The target is a DUF218 domain-containing protein from Bacteroidota.

Target sequence: MNNIILVLGAPNDAQGNLTTMAQDRLNCAFNLHLANPGFKILCTGGFGAHFNITEKPHYFYAYQFLMERGVPEQALEEGILSTNTITDFQLVKELVWQKKPDLLIVITSDFHMERAQILYSRYLNYPKVMFVPAISSLAKEDITRLIEHESRAKEILRKDIHMP

Starting minibinder sequence: QSSDEKSQKLLDKFNDKFHVGLPKRDLEEFEKVAKEFLAKIDKDGDYDEDTLKTMKLMVNVQLRHFKYLAKKEKEKKQ

The predicted pose of the binder on its target:
């Protein structure tokens, strides 16, 4: 009951067009919702200089993408005004722990999943969770650059021993 | 007492296995592994109803998602 597909936001351009990264995540969510229509979709993403510089939050464009494909508005949760992966989980925590879903599905890009799981366990940590990586359709040079970024970011997280 | 901890460890193990083992497994083999996993946790008998419900839901969600990925891969080859 109260099952949720959480989709971590990715960038959109200055015209509000979703990047390939964002579309890959949303297509993954769309297909899971079609197969499991009792799940509601919750998209994150507000504003940020390298993320979304438009007048509307990123999740507005994400929901537009989903509704154009036939997802009814009542299957969409109120979007989350996050600015990064940490605030994705911090701002979603209360909602998830209050709703107590039978299953929370977390979708992000395949290359980002390991770092997302680390941050999930630190900042949300709801136990009934399933992580579903969205297979990236980005060009090889873009994937290589993103993997290198993730490696550096994960190394920083590992060095930063988290003493609560 | 240890039921909640045991259930959390099982969910963590399931998530880790799917994360690591997803690529290149054919659909038929995945269905077999998933069914064997579910039978094992039913046989162990230590898990509460909510944990079993969540595990069955996770397996069904993953099977449907894997079918989608397999279909998408076939379309690329044609």
């Amino acid at each position: 009951m109260n099952n949720i597909i959480l989709v971590l936001g990715a960038p959109n351009d200055a015209q509000g067009n979703l990047t390939t990264m964002a579309q890959d995540r949303l297509n993954c969510a769309f297909n899971l919702h079609l197969a499991n229509p009792g799940f509601k979709i919750l998209c994150t993403g507000g504003f940020g200089a390298h993320f979304n510089i438009t007048e509307k939050p990123h999740y507005f464009y994400a929901y537009q993408f989903l509704m154009e494909r036939g997802v009814p508005e009542q299957a969409l949760e109120e979007g989350i005004l996050s600015t990064n992966t940490i605030t994705d989980f911090q701002l979603v925590k209360e909602l998830v722990w209050q709703k107590k879903p039978d299953l929370l599905i977390v979708i992000t890009s395949d290359f980002h999943m390991e770092r997302a799981q680390i941050l999930y366990s630190r900042y949300l940590n709801y136990p009934k969770v399933m992580f579903v990586p969205a297979i990236s359709s980005l060009a090889k040079e873009d994937i290589t650059r993103l993997i290198e970024h993730e490696s550096r970011a994960k190394e920083i997280l590992r060095k930063d021993i988290h003493m609560p | 007492q240890s039921s909640d901890e045991k259930s959390q460890k099982l969910l963590d193990k399931f998530n880790d296995k799917f994360h690591v083992g997803l690529p290149k497994r054919d659909l038929e083999e995945f269905e077999k592994v998933a069914k064997e996993f579910l039978a094992k946790i039913d046989k162990d008998g230590d898990y509460d109803e909510d944990t079993l419900k969540t595990m069955k839901l996770m397996v069904n969600v993953q099977l449907r998602h894997f079918k989608y990925l397999a279909k998408k891969e076939k379309e690329k080859k044609q």

Every gain, loss or lack of change in binding described here is a computational estimate, and the structures are likewise computed rather than measured.

## Round 1: Gln8Tyr + Asn15Ser

Both mutations lie in the binder's first helix, where Gln8 grazes target Pro127 and Asn15 hydrogen-bonds to the backbone of target Val129. The variant is predicted to bind more tightly than the starting design and becomes the incumbent, the design on which further mutations are made.

Tyr8 rests against Pro127, while Ser15 gives up the hydrogen bond and only brushes Val129. Aromatic rings pair well with proline, so the new packing may outweigh the lost bond, although neither mutation is tested alone.

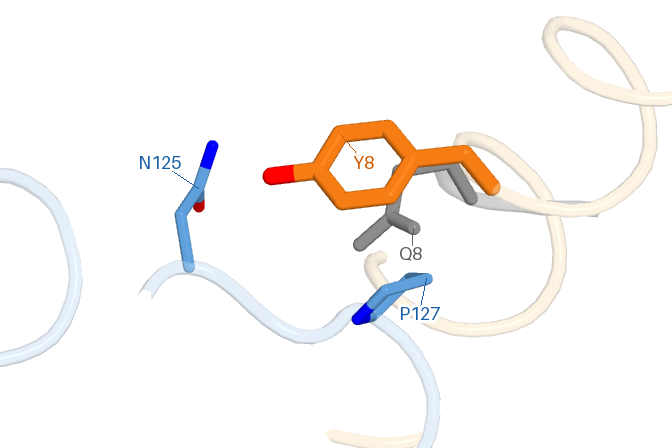
Gln8Tyr beside target Asn125 and Pro127, with the old side chain in gray, the new one in orange and target residues in blue. Throughout, dashed lines are the polar contacts of just the one model drawn; some don't hold up in repeat predictions, and the text doesn't count them.

## Round 2: Leu22Met

Leu22, in the binder's first helix, lies against target Ile135. With methionine in its place, predicted binding is essentially unchanged, and the incumbent stays. The more flexible Met22 finds no lasting partner on the target, which suggests that the Ile135 contact contributes little.

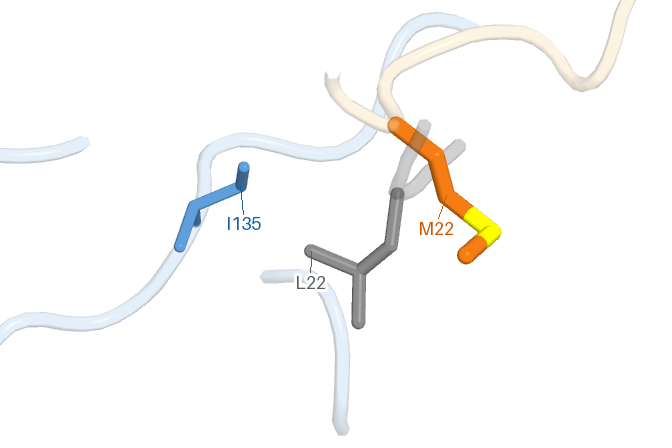
Leu22Met with target Ile135.

## Round 3: Gly21Ala + Thr54Ala

Binder Gly21, in the first helix, makes glancing contact with target Pro133. Thr54, in the third helix, hydrogen-bonds to the backbone of target Asp102 and leans on target Lys128. Computed binding goes down sharply, and the pair is discarded.

The variant cannot be placed on the target with confidence, so its contacts are unknown. Losing the threonine hydroxyl may matter, or alanine may fit poorly where glycine allowed extra backbone freedom.

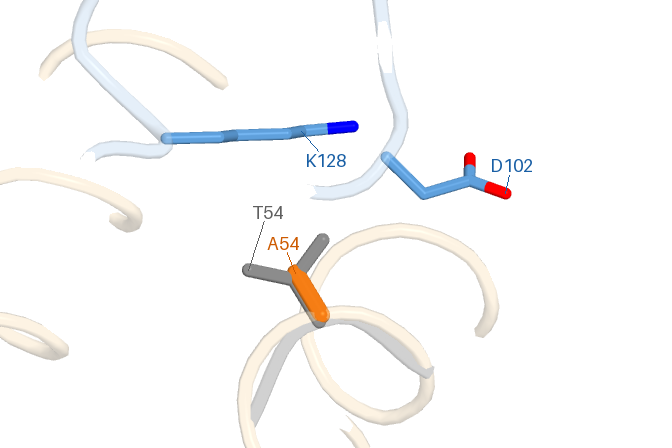
Thr54Ala with target Asp102 and Lys128.

## Round 4: Leu11Phe + Tyr68Lys

Leu11, in the binder's first helix, touches target Lys128. Tyr68, in the third, lies against target Asn31 and hydrogen-bonds to it. The combination is computed to be roughly neutral and is not carried forward.

Phe11 has no persistent contact, while Lys68 settles against target Leu34 and Ala35, presumably through its methylene groups. Nearby, binder Val61 trades target Met130 for Asn36. The gains and losses may simply cancel.

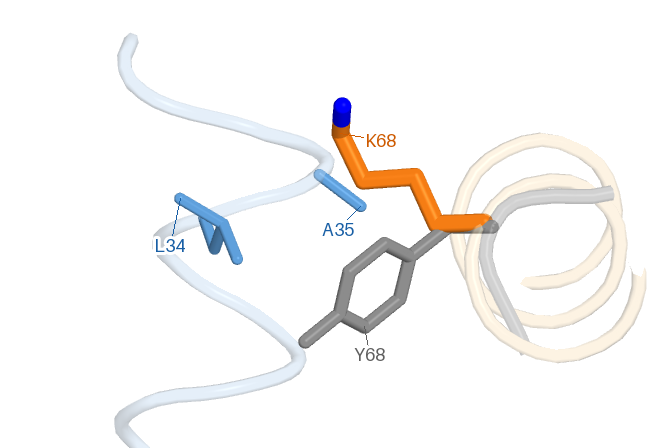
Tyr68Lys near target Leu34 and Ala35, with the old binder superimposed on the new pose.

## Round 5: Leu57Ser + Tyr68Arg

In the binder's third helix, Leu57 sits on the hydrophobic target residues Phe39 and Leu103, and Tyr68 holds its hydrogen bond to target Asn31. Predicted binding is far weaker after these mutations, so the incumbent stands.

The binder adopts a different pose, with Ser57 just reaching target Ala35 and Arg68 disengaged. A small polar serine is a poor cover for a hydrophobic patch, which could explain the rearrangement, though the arginine may share responsibility.

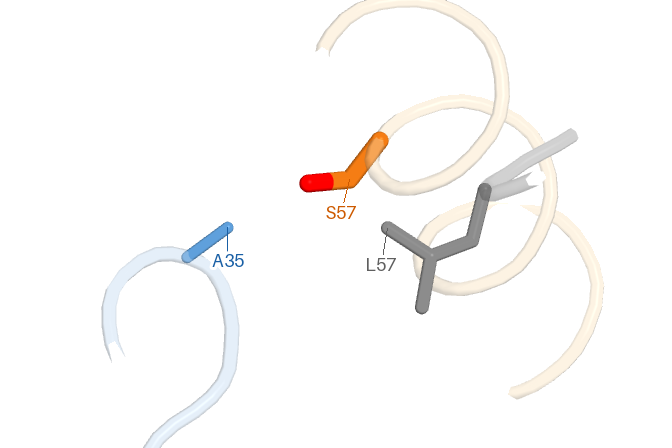
Leu57Ser near target Ala35, with the old binder overlaid on the new pose.

## Round 6: Asp12Lys + Tyr68Leu

Asp12, in the binder's first helix, has no regular partner on the target, while Tyr68 engages target Asn31. The pair is predicted to strengthen binding, and both mutations join Tyr8 and Ser15 in the incumbent.

Lys12 reaches far enough to hydrogen-bond to target Gln117, and Leu68 nestles among target Asn31, Leu34 and Ala35. Binder Tyr8 also extends its contacts to target Tyr120 and Val129, although Thr54 loses its bond to the target backbone. A long donor at one site and a nonpolar side chain on a largely nonpolar patch at the other could both contribute.

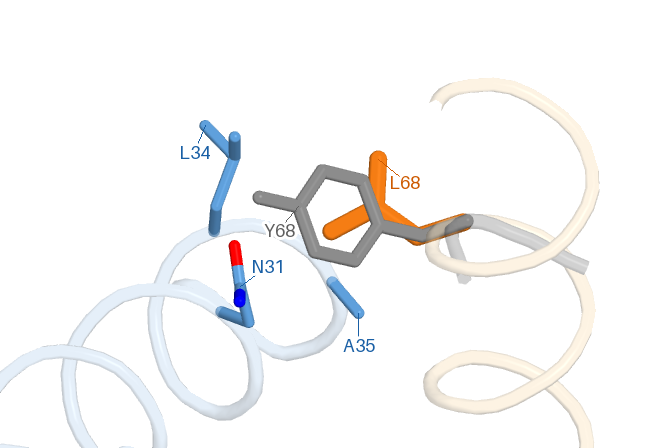
Tyr68Leu among target Asn31, Leu34 and Ala35, with the old binder superimposed on the new pose.

## Round 7: Asp4Ile + Arg64Gln

Binder Asp4, early in the first helix, touches target Trp97 and Pro127. Arg64, in the third, lies along target Asn36 and hydrogen-bonds to it. This variant is predicted to bind much more weakly and is set aside.

Gln64 preserves the hydrogen bond and meets target Ala35, but the pose shifts. Ile4 is out of contact, binder Tyr8 leaves target Tyr120 and Pro127, and Leu11 leaves target Lys128. Loosening of the first helix is a likely cause, though either mutation could set it off.

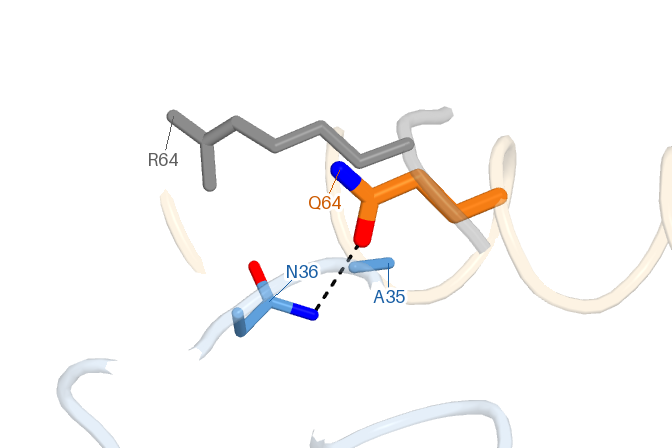
Arg64Gln with target Ala35 and Asn36.

## Round 8: Leu68Ile

Binder Leu68, which contacts target Asn31, Leu34 and Ala35, is exchanged for its isomer. Computed binding goes down, and leucine is retained.

Ile68 still reaches Leu34 and Ala35 but misses Asn31. Some first-helix contacts also lapse, including a hydrogen bond from binder His19 to the backbone of target Phe131. Because the isomers match in size, shape probably decides the result: isoleucine branches closer to the backbone and is more constrained in a helix.

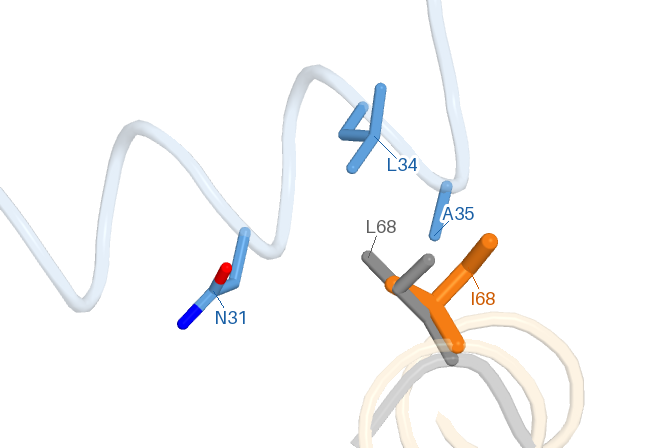
Leu68Ile with target Asn31, Leu34 and Ala35.

## Round 9: Lys12Glu + Leu69Met

Binder Lys12 donates a hydrogen bond to target Gln117, and Leu69, in the third helix, touches target Asn31. The double mutation is computed to be unfavorable and is dropped.

Met69 keeps the Asn31 contact, whereas Glu12 no longer engages the target. Aspartate was similarly idle there, so position 12 seems to suit a long donor better than an acid, although a cost from methionine cannot be excluded.

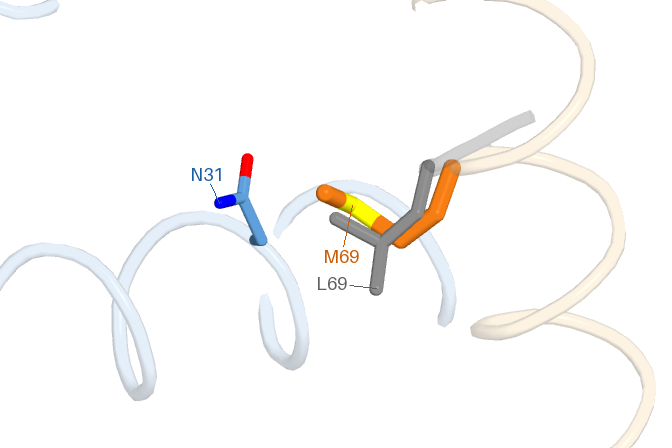
Leu69Met beside target Asn31.

## Round 10: Lys53Phe + Gln62Tyr

In the binder's third helix, Lys53 forms a salt bridge with target Asp102, and Gln62 lies against target Met130. Introducing the aromatic residues is predicted to weaken binding, and the incumbent is kept.

Each ring touches the same partner as its predecessor, but Phe53 cannot offer the aspartate a countercharge. The missing salt bridge is a plausible cost, together with contacts lost by binder Tyr8, Leu11 and His19.

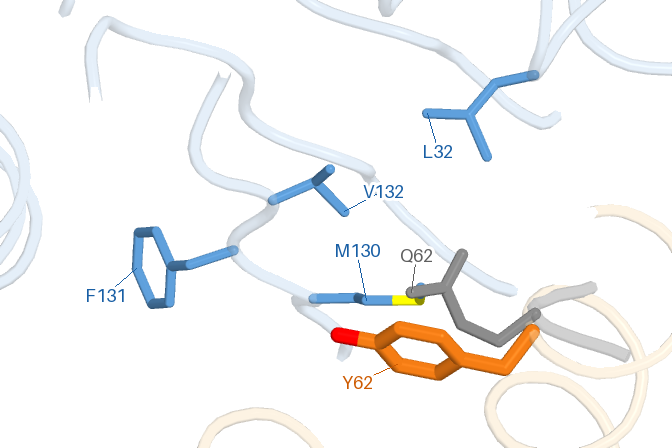
Gln62Tyr with target Leu32, Met130, Phe131 and Val132.

## Round 11: Arg64Lys + Leu68Tyr

Binder Arg64 hydrogen-bonds to target Asn36, and Leu68, here returned to its original tyrosine, covers target Asn31, Leu34 and Ala35. Predicted binding is weaker, so neither mutation is adopted.

Lys64 turns from Asn36 to the backbone of Ala35. Tyr68 regains its hydrogen bond to Asn31 but abandons Leu34 and Ala35. As in round 6, nonpolar coverage appears more useful than that bond, though both comparisons involve a second mutation.

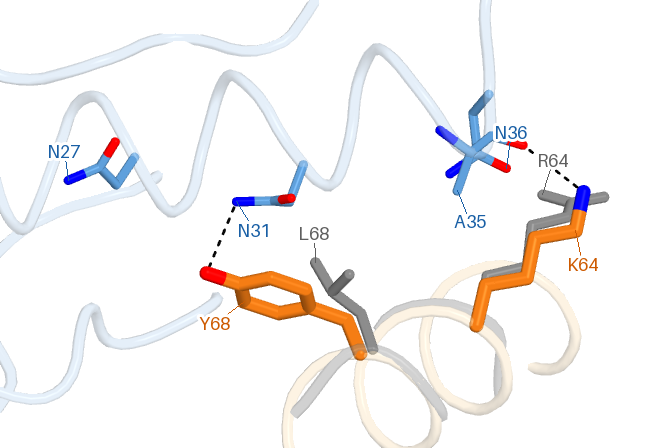
Arg64Lys + Leu68Tyr with target Asn27, Asn31, Ala35 and Asn36, the old binder overlaid on the new pose.

## Round 12: Thr54Glu + His65Ile

Along the binder's third helix, Thr54 touches target Lys128, and His65 sits against target Asn31 and Leu32. Computed binding goes down steeply, leaving the incumbent in place.

The binder docks differently, with Glu54 hydrogen-bonded to Asn31 and Ile65 on target Leu103, Ile105 and Met130. The new hydrophobic side chain may be drawn to a patch that other binder residues normally occupy. Reasonable local contacts can thus accompany a poorer predicted interface.

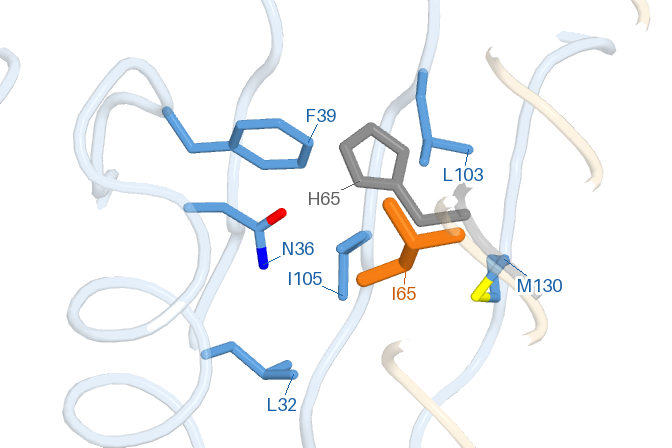
His65Ile with target Leu32, Asn36, Phe39, Leu103, Ile105 and Met130, the old binder superimposed on the new pose.

## Round 13: Ser15Gly + Leu69Ala

Binder Ser15 skims target Met130, and Leu69 rests on target Asn31. With both side chains trimmed, the design is predicted to bind more weakly and is not kept.

Neither new residue maintains contact with the target, and binder Tyr8 slips off target Tyr120 and Val129. Alanine is probably too short to reach Asn31, and glycine may destabilize the first helix.

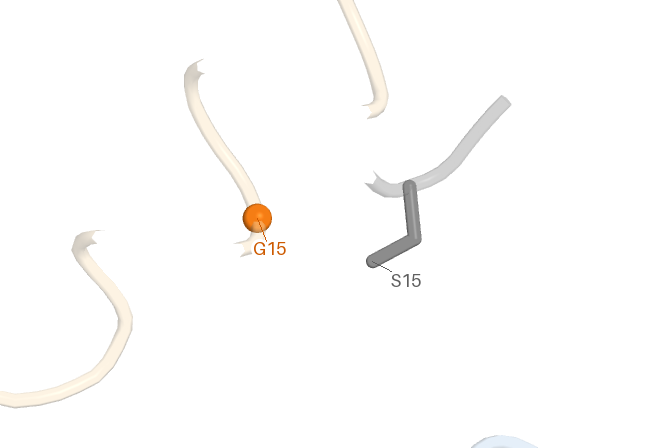
Ser15Gly, with the old binder overlaid on the new pose and no target residue near enough to draw.

## Round 14: Tyr8Thr + Thr54Trp

Binder Tyr8 spans target Tyr120, Pro127 and Val129, while Thr54 meets target Lys128. These mutations are computed to be unfavorable, and the incumbent remains.

Trp54 still touches Lys128, but Thr8 holds none of the ring's contacts, and binder Asp4, Leu11 and His19 lose interactions too. This fits a role for Tyr8 as an anchor of the first helix, although the bulky tryptophan may carry its own penalty.

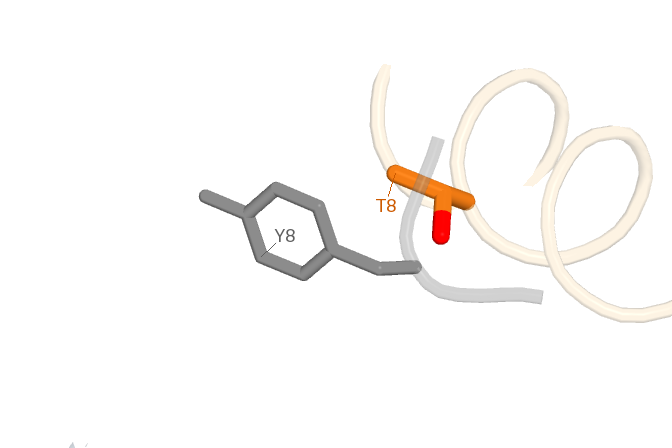
Tyr8Thr, with the old binder superimposed on the new pose and no target residue within drawing range.

## Round 15: Pro23Lys

Pro23 lies in the binder's first helix and has no sustained contact with the target. On its replacement by lysine, computed binding goes up, and Lys23 enters the incumbent.

The lysine does not engage the target either, and binder Asp4 and His19 lose their links to target Pro127 and Phe131, respectively. The contacts therefore do not explain the gain. Proline lacks the amide hydrogen used in helical hydrogen bonding, so removing it may steady the binder's own fold.

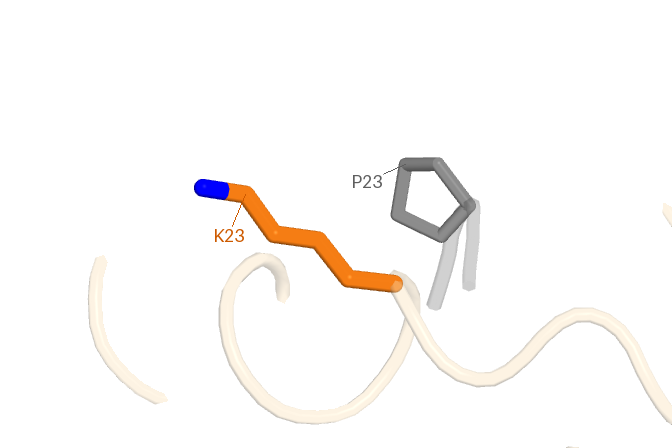
Pro23Lys, with no target residue close enough to show.

## Round 16: Leu11Gln

Binder Leu11 lies against target Lys128. Substituting polar glutamine is predicted to weaken binding, so leucine stays.

Gln11 hydrogen-bonds to the backbone of target Val129, and binder Ser15, His19 and Lys23 pick up contacts. However, binder Asp4 leaves target Trp97, and Tyr8 leaves target Ser121 and Pro127. The packing early in the helix appears to be worth more than the interactions that replace it.

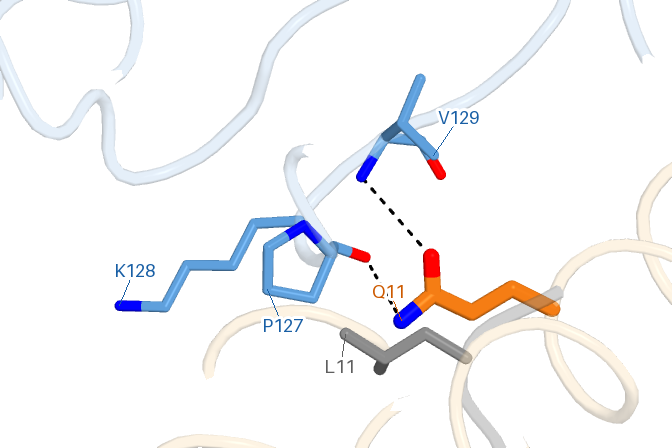
Leu11Gln with target Pro127, Lys128 and Val129.

## Round 17: His65Tyr

Binder His65 fits against target Asn31 and Leu32. With tyrosine there, predicted binding is weaker, and the mutation is rejected.

Tyr65 keeps the same partners, so local contacts offer no explanation. Farther away, binder Asp4 loses target Trp97, and Tyr8 loses target Tyr120 and Ser121. The larger ring may subtly alter how the whole binder sits.

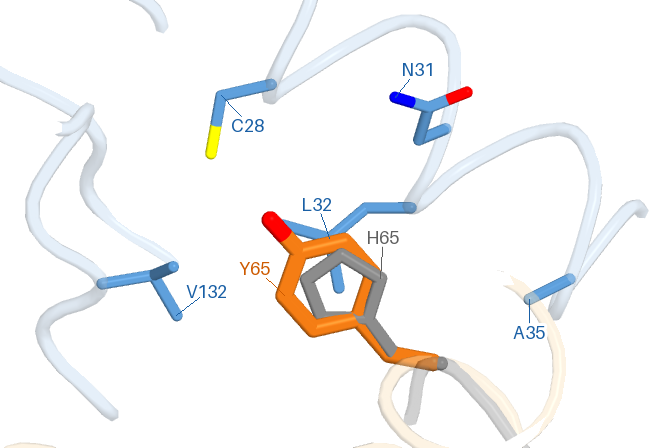
His65Tyr with target Cys28, Asn31, Leu32, Ala35 and Val132.

## Round 18: Ala34Ser + Ala39Lys

Ala34 and Ala39 belong to the binder's second helix, and neither is in regular contact with the target. The variant is predicted to bind more weakly and does not replace the incumbent.

The new side chains also stay off the target, yet binder Asp4, Leu11 and His19 lose contacts. Any cause is presumably indirect. Serine, for example, favors a helix less than alanine does and might unsettle the scaffold.

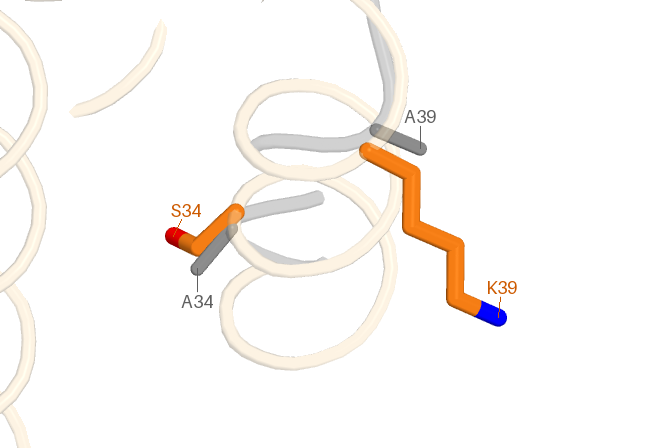
Ala34Ser + Ala39Lys, with no target residue near enough to appear.

## The final design

The best design is the incumbent from round 15, which carries Gln8Tyr + Asp12Lys + Asn15Ser + Pro23Lys + Tyr68Leu. It is predicted to bind far more tightly than the starting design, and its interface is modelled with confidence.

Final sequence: QSSDEKSYKLLKKFSDKFHVGLKKRDLEEFEKVAKEFLAKIDKDGDYDEDTLKTMKLMVNVQLRHFKLLAKKEKEKKQ

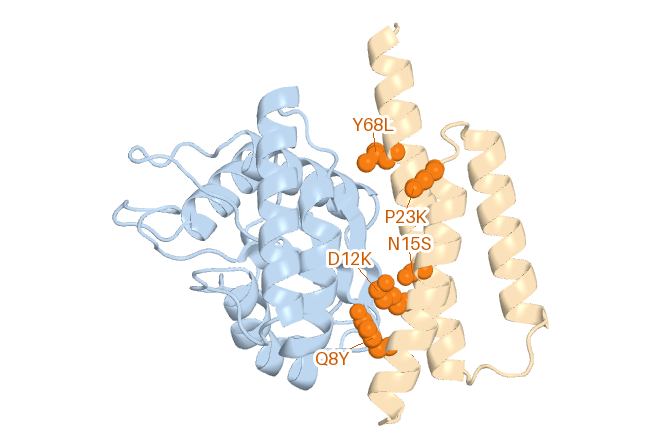
The final complex, with the target in pale blue, the binder in pale orange and side chains that differ from the start as orange spheres.

## What the target wants from a binder

The predictions favor a third helix with a hydrophobic center, where binder Leu57, Met58 and Val61 together cover target Phe39, Leu103 and Met130. Polar interactions flank this patch: binder Asp50 and Lys53 form salt bridges with target Lys128 and Asp102, respectively, while Arg64 and Lys72 hydrogen-bond to target Asn36 and Asn31. Shape matters around target Asn31, Leu32, Leu34 and Ala35, where single mutations favor histidine over tyrosine at binder position 65 and leucine over isoleucine at 68.

On the first helix, the favored designs have an aromatic ring at position 8 against target Tyr120, Ser121, Pro127 and Val129, a nonpolar residue at 11 near target Lys128, and a long hydrogen-bond donor at 12 for target Gln117. The evidence for positions 8 and 12 comes only from paired mutations. Lysine is preferred to proline at 23, even without a direct contact.

The predictions argue against glutamine at binder position 11. Less certainly, because the mutations come in pairs, they also discourage making Leu57 polar, removing the charge of Lys53, replacing Thr54 or Arg64, and putting weaker helix formers into the helices. Above all, they favor preserving the pose that seats the first and third helices together, since the largest computed losses all come with a pose that is shifted, different or uncertain.